A binder for this site on a transmembrane protein from Rhodanobacteraceae has to cover greasy side chains while accommodating the charges scattered among them. The target's helices present phenylalanines and aliphatic residues alongside arginines and a glutamate, and the adjoining loops add polar side chains and backbone groups that are costly to bury without a partner.

Target sequence: MLVLGSGYIAAFVFFRTHSEDFVARQIDARALDYACANRLSPPAELRFASGSADLALLGTGWNQADTDGLWSRDADASLMLCAPAGRDLLLDLRLHSFVARRHPAVDVTLLANGTMLGQWRTRVGQNRIDEQVRIPATLIGDGRIKLTFRVDTPASPRVMRTGPDMRRLGIFVSQLKILPAPER

Starting minibinder: MKRIEFTEEEIEVLRLIRDYYPSYGPIRVYEEDGKYYADVPAALRPFIEFLVRETLREYLKEAA

This is the structural model for those sequences.
């Protein structure tokens, strides 16, 4: 059916030429809507292994999840949370970066709603981030939180000759704990 | 894995999402007896259904 074939080609060209930003905005918006339909009740723990329900909270910038966690793919990788307003939160971070002899250092920045919460220089032999960071209630606002994990140079183990993985890898996350912050 | 039946337009939206944003995978798209289906991770079925249908709905609103 020529009409159906022509429609598919036109739709594909339209999505390719105009739709990357549209689709990215829809993913971010729909993940945030879904998060707020299932608003967090801290303390909470999110898990990102393949098949986990919490993968619905991901925005853009991630690879397909592995058996035990998830690697970021792009310089920015986002996670949508929706939390109660009015109180600070604590995030327990247990991350590690991809580093290798040919890719020895990676800078990692965490932002919430565009504000930097922390920045870490990781390197061979010291590529883990085990940190607790605070998200102020003023930054949380009405409860809508876009976390952005920013990695300066995601890289492929295959290209760096440390393994067969062709994917670009930035940081790895298997879980994220979200706690109510104690009052100051 | 769980199966979702989609319209032809919805399956095209899903293919674009899958191809550019693989974090929700694995996703298998196929046709059976003239109908279009996707197999998705069971825990993500409600979200993927929501995402695809809302994305198409928003696209159609902007096209109108």
């Amino acid at each position: 059916m020529l009409v159906l074939g022509s429609g598919y080609i036109a739709a594909f060209v339209f999505f390719r030429t105009h739709s990357e930003d549209f689709v990215a905005r829809q993913i971010d918006a729909r993940a945030l809507d879904y998060a707020c339909a299932n608003r967090l009740s801290p303390p909470a723990e999110l898990r990102f292994a393949s098949g986990s329900a919490d993968l619905a909270l991901l925005g853009t910038g991630w690879n397909q999840a592995d058996t035990d966690g998830l690697w970021s793919r792009d310089a920015d990788a986002s996670l949508m949370l929706c939390a109660p307003a009015g109180r600070d939160l604590l995030l327990d971070l247990r991350l590690h970066s991809f580093v290798a002899r040919r890719h020895p250092a990676v800078d990692v920045t965490l932002l919430a709603n565009g504000t930097m919460l922390g920045q870490w220089r990781t390197r061979v032999g010291q590529n883990r981030i085990d940190e607790q960071v605070r998200i102020p209630a003023t930054l949380i606002g009405d409860g809508r939180i876009k976390l952005t994990f920013r990695v300066d140079t995601p890289a492929s183990p295959r290209v760096m000759r440390t393994g067969p993985d062709m994917r670009r890898l930035g940081i790895f996350v298997s879980q994220l704990k979200i706690l109510p912050a104690p009052e100051r | 894995m769980k199966r979702i039946e989609f319209t032809e337009e919805e399956i095209e939206v899903l293919r674009l999402i899958r191809d550019y944003y693989p974090s929700y995978g694995p996703i298998r798209v196929y046709e059976e007896d003239g109908k279009y289906y996707a197999d998705v991770p069971a825990a993500l079925r409600p979200f993927i259904e929501f995402l695809v249908r809302e994305t198409l709905r928003e696209y159609l609103k902007e096209a109108a």

All structures and outcomes described here were computed, and none was measured in an experiment.

The starting binder met the target with its first helix, its second helix and a loop following the first. Each mutant was made from, and compared with, the best design so far. All changes were in the binder, and residues belong to the binder unless labelled as the target's.

The first mutant was L16V+G25L+F47M. In the first helix, L16 had rested on target F15, loop residue G25 had grazed target Q64, and F47 in the second helix had lain against target A31, Y34 and A56. Predicted affinity was much lower. V16 touched target F15 and R16, L25 found no stable partner, and M47 no longer reached target A31. Losing the broad aromatic ring may have mattered, although any of the three changes could have been responsible.

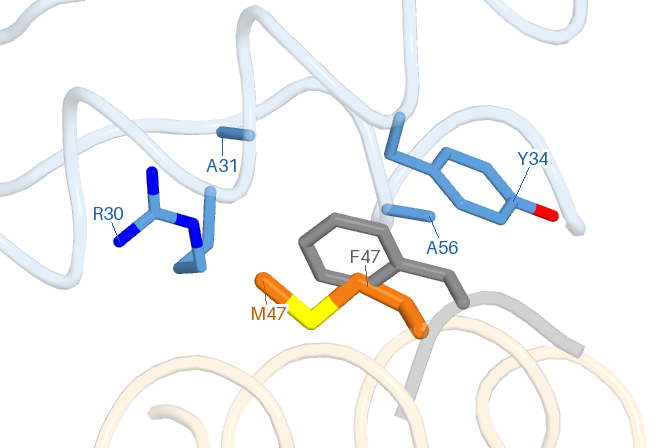
F47M beside target R30, A31, Y34 and A56, with the old side chain in gray, the new one in orange and target residues in blue. These views use one predicted model apiece and draw its polar contacts as dashes; a bond that most other predictions lack is treated as absent in the text.

Next came S23A+Y59F+A63L. S23 in the loop had contacted target W62. In the second helix, Y59 had met target F14, F15 and F22, while A63 had no lasting contact. Predicted affinity was higher, and all three changes were kept. A23 lightly brushed target L55, L58 and W62 through A65, F59 stayed on target F15 and F22, and L63 remained free. Y24 also gained target L55. Removing hydroxyls near nonpolar groups plausibly made burial cheaper, but no change was tested alone.

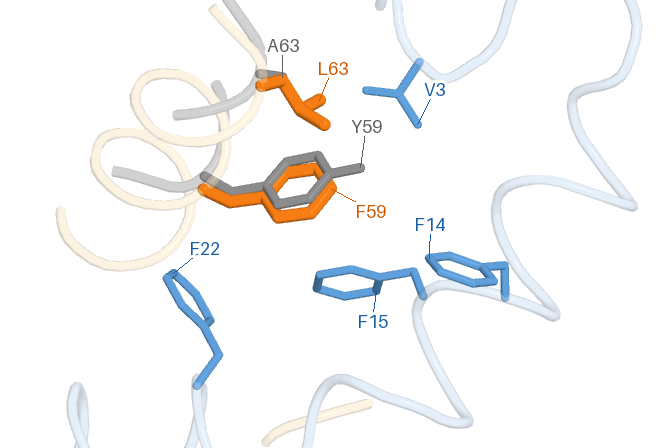
Y59F and A63L with target V3, F14, F15 and F22.

G25S+T55H altered the glycine near target Q64 and a second-helix threonine that had leaned on target Q26. This mutant had far lower predicted affinity and was dropped. It could not be placed reliably on the target, so its contacts offered no explanation. The loop may have needed glycine's backbone freedom, or histidine may have been too bulky.

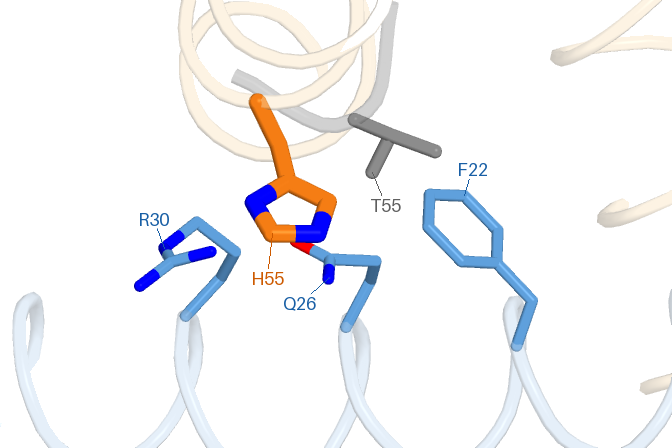
T55H near target F22, Q26 and R30, with the mutant laid onto the earlier design's pose.

A23I changed only the alanine that had sat loosely among target L55, L58 and W62 through A65. Predicted affinity fell sharply. I23 pressed on target L58 and the binder shifted: Y20 gained target R16, but Y24 lost target L55, and L44 lost target A53 and L55. The space around position 23 was probably too tight for a branched side chain, and the alanine stayed.

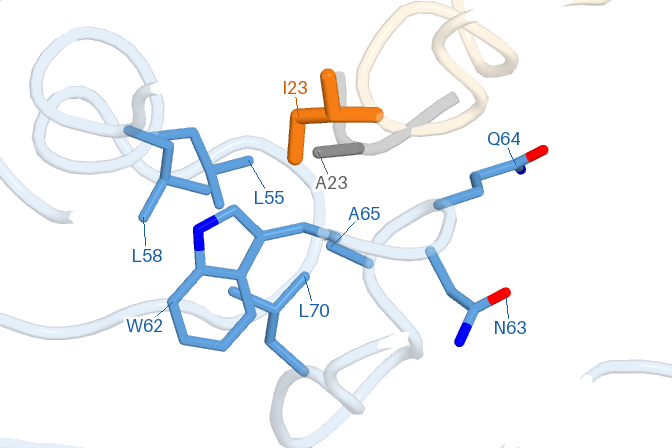
A23I among target L55, L58, W62, N63, Q64, A65 and L70.

In G25N+L44F, the glycine beside target Q64 was replaced along with a second-helix leucine that had covered target A53, L55 and A56. The result was much lower predicted affinity. N25 still only grazed target Q64, and F44 kept only target A56. The binder moved, gaining first-helix contacts with target F12 while A43 lost target A53 and F47 lost target A31. The larger ring may have displaced the second helix, though the loop change could also have contributed.

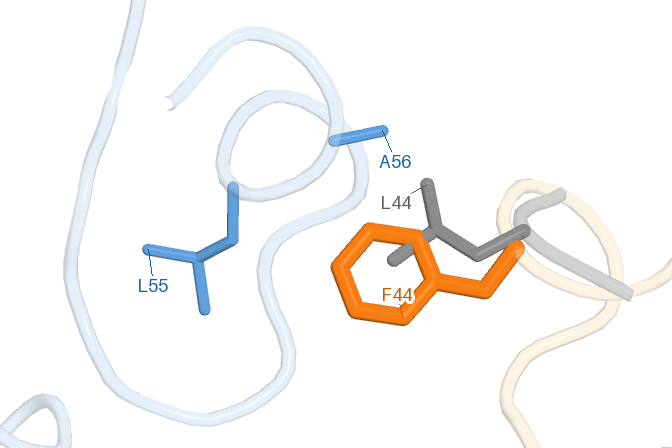
L44F with target L55 and A56, the old binder laid onto the new pose.

E12Q+F47V replaced a first-helix glutamate that had touched target F12 and the ring that had spanned target A31, Y34 and A56. Predicted affinity was far lower. Q12 made no persistent contact, V47 missed target A31, and Y20 and Y21 lost their hydrogen bonds to target R73 and E20, respectively. Like methionine, valine seemed a poor substitute for the ring, with the caveat that neither was tried alone.

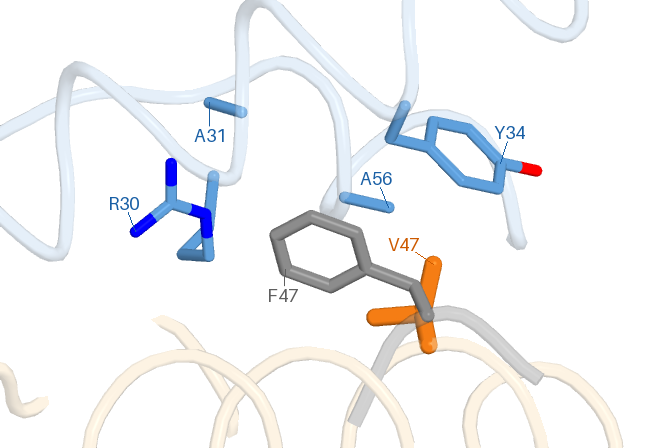
F47V against target R30, A31, Y34 and A56.

Y24F removed the hydroxyl from a loop tyrosine that had lain on target I27 and L55. It lowered predicted affinity, and the tyrosine was retained. F24 kept only target L55, while Y21 traded target E20 and V23 for target L58 and G59. The hydroxyl may have helped position the loop, since Y24 had hydrogen-bonded to the backbone of target L58 in the starting design.

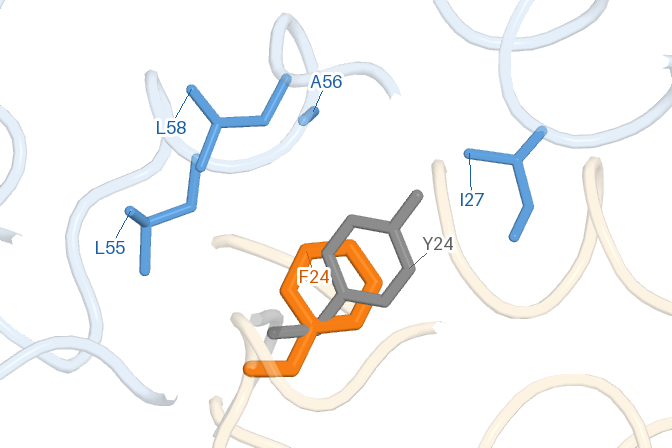
Y24F with target I27, L55, A56 and L58.

L16Q+L44M exchanged two leucines, L16 then on target R16 and V23, and L44 on target A53, L55 and A56. Predicted affinity came out lower. Q16 touched target F15 and hydrogen-bonded to target S19 and the backbone of target R16, but M44 lost target A53 and Y24 lost target I27. The new hydrogen bonds, which must compete with water, apparently did not repay the lost nonpolar contact.

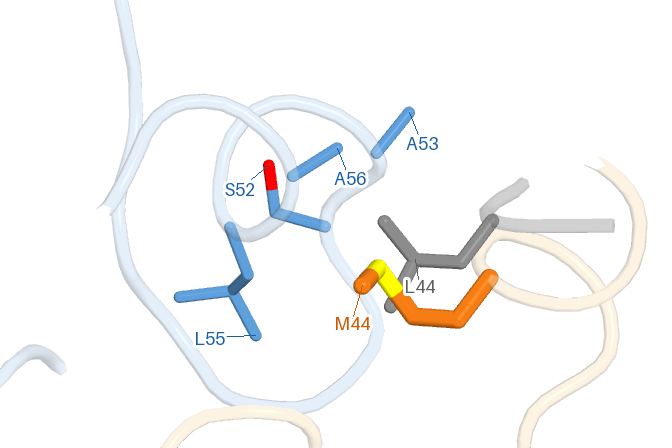
L44M beside target S52, A53, L55 and A56.

Y20R+L63H followed. At the end of the first helix, Y20 had rested against target E20 and made a backbone hydrogen bond to target R73, whereas L63 had no regular partner. Predicted affinity rose, making this the best design so far. R20 preserved both interactions and added a salt bridge to target E20, and H63 reached target L2 and F14, although Y21 lost its backbone partner, target E20, for hydrogen bonding. Charge pairing was a plausible reason, but the histidine may have shared the credit.

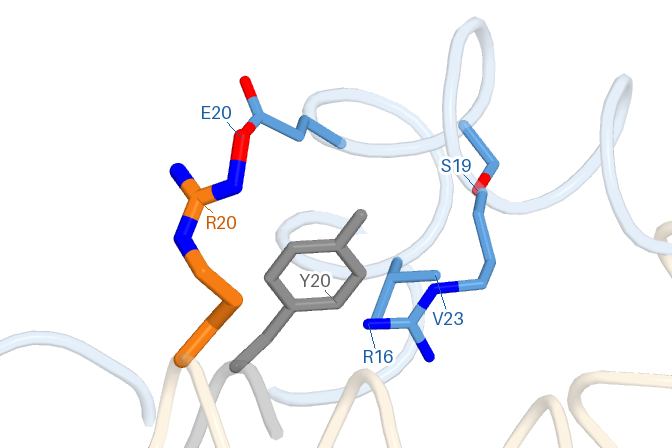
Y20R with target R16, S19, E20 and V23.

G25N+L44V+T55L changed the glycine near target Q64, the leucine on target A53, L55 and A56, and the threonine on target Q26. Together they gave much lower predicted affinity. In a shifted pose, N25 hydrogen-bonded to target Q64, V44 met target R30, and L55 met target F15 and V23. E12 lost target F12 and its salt bridge to target R16. These new partners suggested that the second helix had slid out of place, perhaps for want of its leucine anchor.

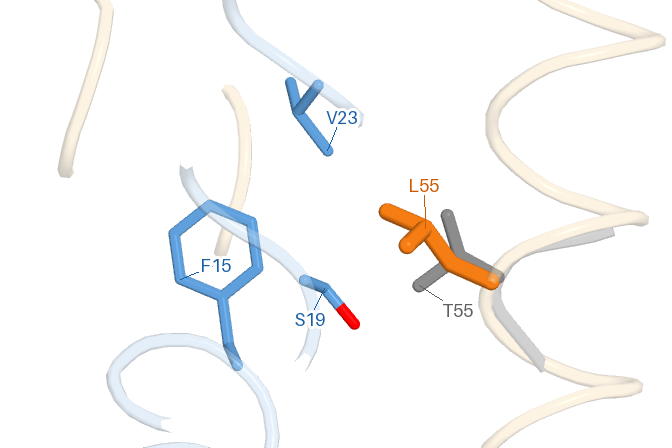
T55L with target F15, S19 and V23, the old binder laid onto the new pose.

E8R+Y21L involved a first-helix glutamate that had touched target F12 and a loop tyrosine set among target V23, A24, I27 and T60. Predicted affinity dropped steeply. The binder moved, R8 had no settled contact, L21 touched only target I27, and E12 lost its salt bridge. Leucine may have lacked the reach to span the target's helix and loop, and the charge reversal could have been unfavorable near target R16.

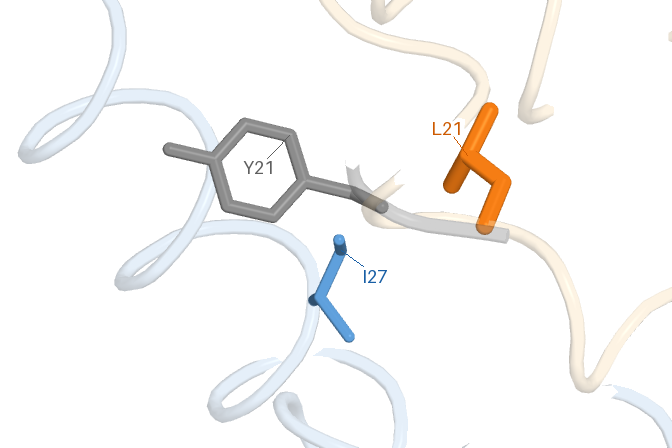
Y21L beside target I27, the old binder laid onto the new pose.

F50N put a small amide in place of a second-helix ring that had lain across target R30, D33 and Y34. Predicted affinity was higher, and the change was carried forward. N50 merely skimmed target R30, against which F47 now rested. E12 lost its salt bridge, and Y24 lost target I27 and its hydrogen bond to target L58, so the contacts did not readily explain the gain. A polar residue may have suited this charged edge better by leaving it hydrated.

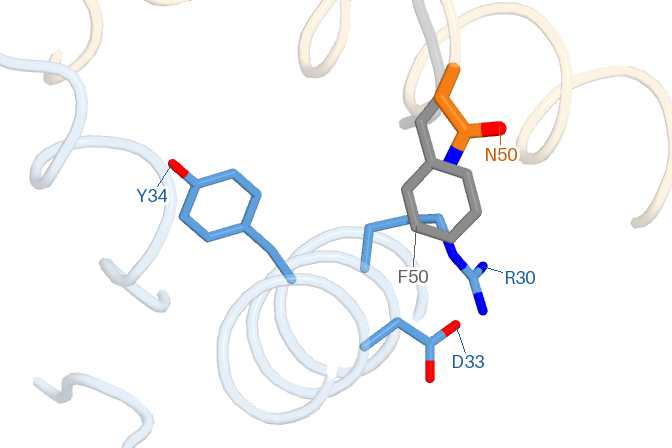
F50N near target R30, D33 and Y34.

Y21M+P26L changed two loop residues. Y21 had contacted target V23, A24, I27 and T60 and hydrogen-bonded to the backbone of target E20, while P26 had brushed target S50 and Q64. The pair raised predicted affinity and joined the best design so far. M21 settled against target I27, L58, G59 and T60, and L26 only grazed target Q64. R20 gained target T60 and swapped its hydrogen bond with target R73 for one to the backbone of target E20. Long, unbranched methionine may have followed the target's loop as leucine could not, though removing the proline might also have helped.

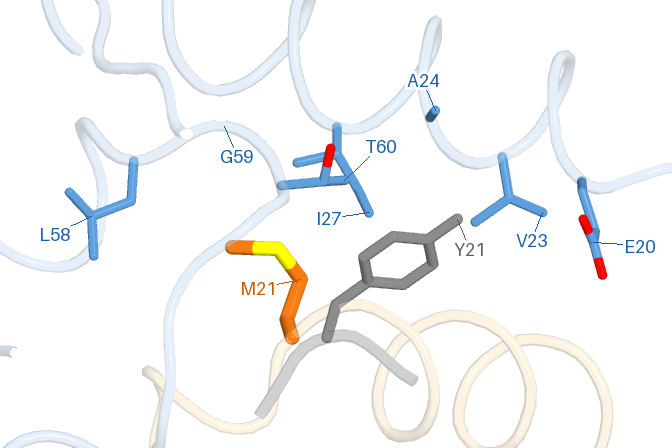
Y21M among target E20, V23, A24, I27, L58, G59 and T60.

P22Q+L51A+F59E replaced a loop proline on target N63, Q64 and R73, a second-helix leucine on target I27 and R30, and the ring on target F15 and F22. Predicted affinity was far lower, and no trustworthy bound arrangement emerged. A looser loop, a cavity and a charge against aromatic rings were all possible causes that could not be separated.

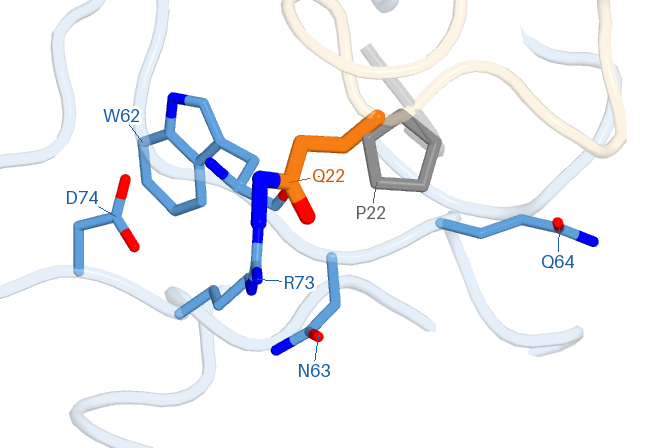
P22Q with target W62, N63, Q64, R73 and D74.

In E9D+E62I, the first-helix E9 had scarcely reached target F12, and the second-helix E62 had rested on target F22. Predicted affinity was essentially unchanged, and neither change was kept. D9 brushed target G5, and I62 stayed on target F22. Both positions seemed peripheral and tolerant, unless opposing effects cancelled.

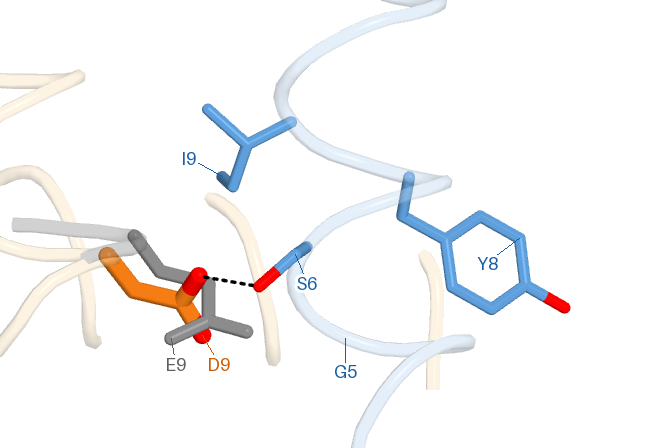
E9D near target G5, S6, Y8 and I9.

L44F+F59K revisited the leucine on target A53, L55 and A56 and the phenylalanine on target F15 and F22. Predicted affinity proved much lower. F44 lost target A56 and K59 lost target F15, while F47 and L51 came away from target A31 and I27, respectively. Extra bulk at one end of the second helix and a charge at the other probably disturbed its fit.

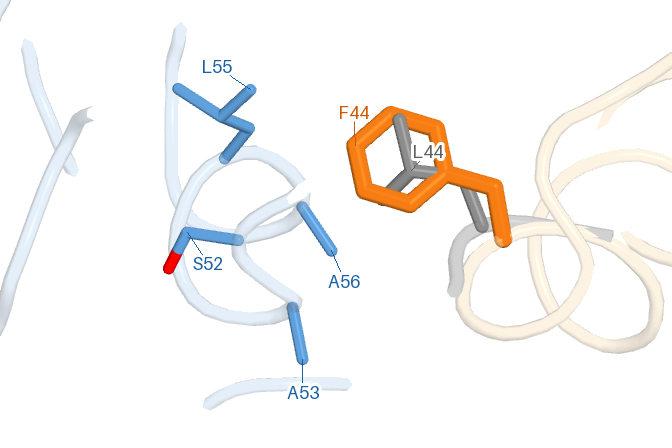
L44F beside target S52, A53, L55 and A56.

The best design overall was the one produced by Y21M+P26L. Relative to the start it carried Y20R+Y21M+S23A+P26L+F50N+Y59F+A63H, with much higher predicted affinity and a confidently modelled interface.

Final sequence: MKRIEFTEEEIEVLRLIRDRMPAYGLIRVYEEDGKYYADVPAALRPFIENLVRETLREFLKEHA

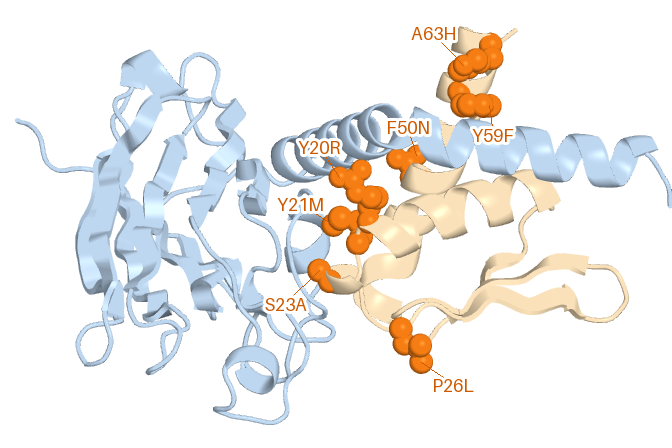
The whole final complex, with the target in pale blue, the binder in pale orange and side chains that differ from the start as orange spheres.

The predictions favored a second helix with a well-fitted nonpolar face: leucine at 44 on target A53, L55 and A56, phenylalanine at 47 on target R30, A31, Y34 and A56, leucine at 51 on target I27 and R30, and phenylalanine at 59 on target F15 and F22. In the first helix, they favored leucine at 16 on target V23 and arginine at 20 beside target E20. The preferred loop had methionine at 21 reaching from target I27 to target T60, proline at 22, a small residue at 23, tyrosine at 24 and glycine at 25. At position 50, next to target R30 and D33, a small polar side chain was favored over a ring.

Only the preferences at 23, 24 and 50 rested on single changes, which argued against bulk at 23 and against removing the hydroxyl at 24. Less certainly, the predictions disfavored replacing G25, L44 or F47, enlarging T55, putting leucine at 21 or placing a charge at 59. New contacts gained while the binder shifted out of its pose consistently came with lower predicted affinity.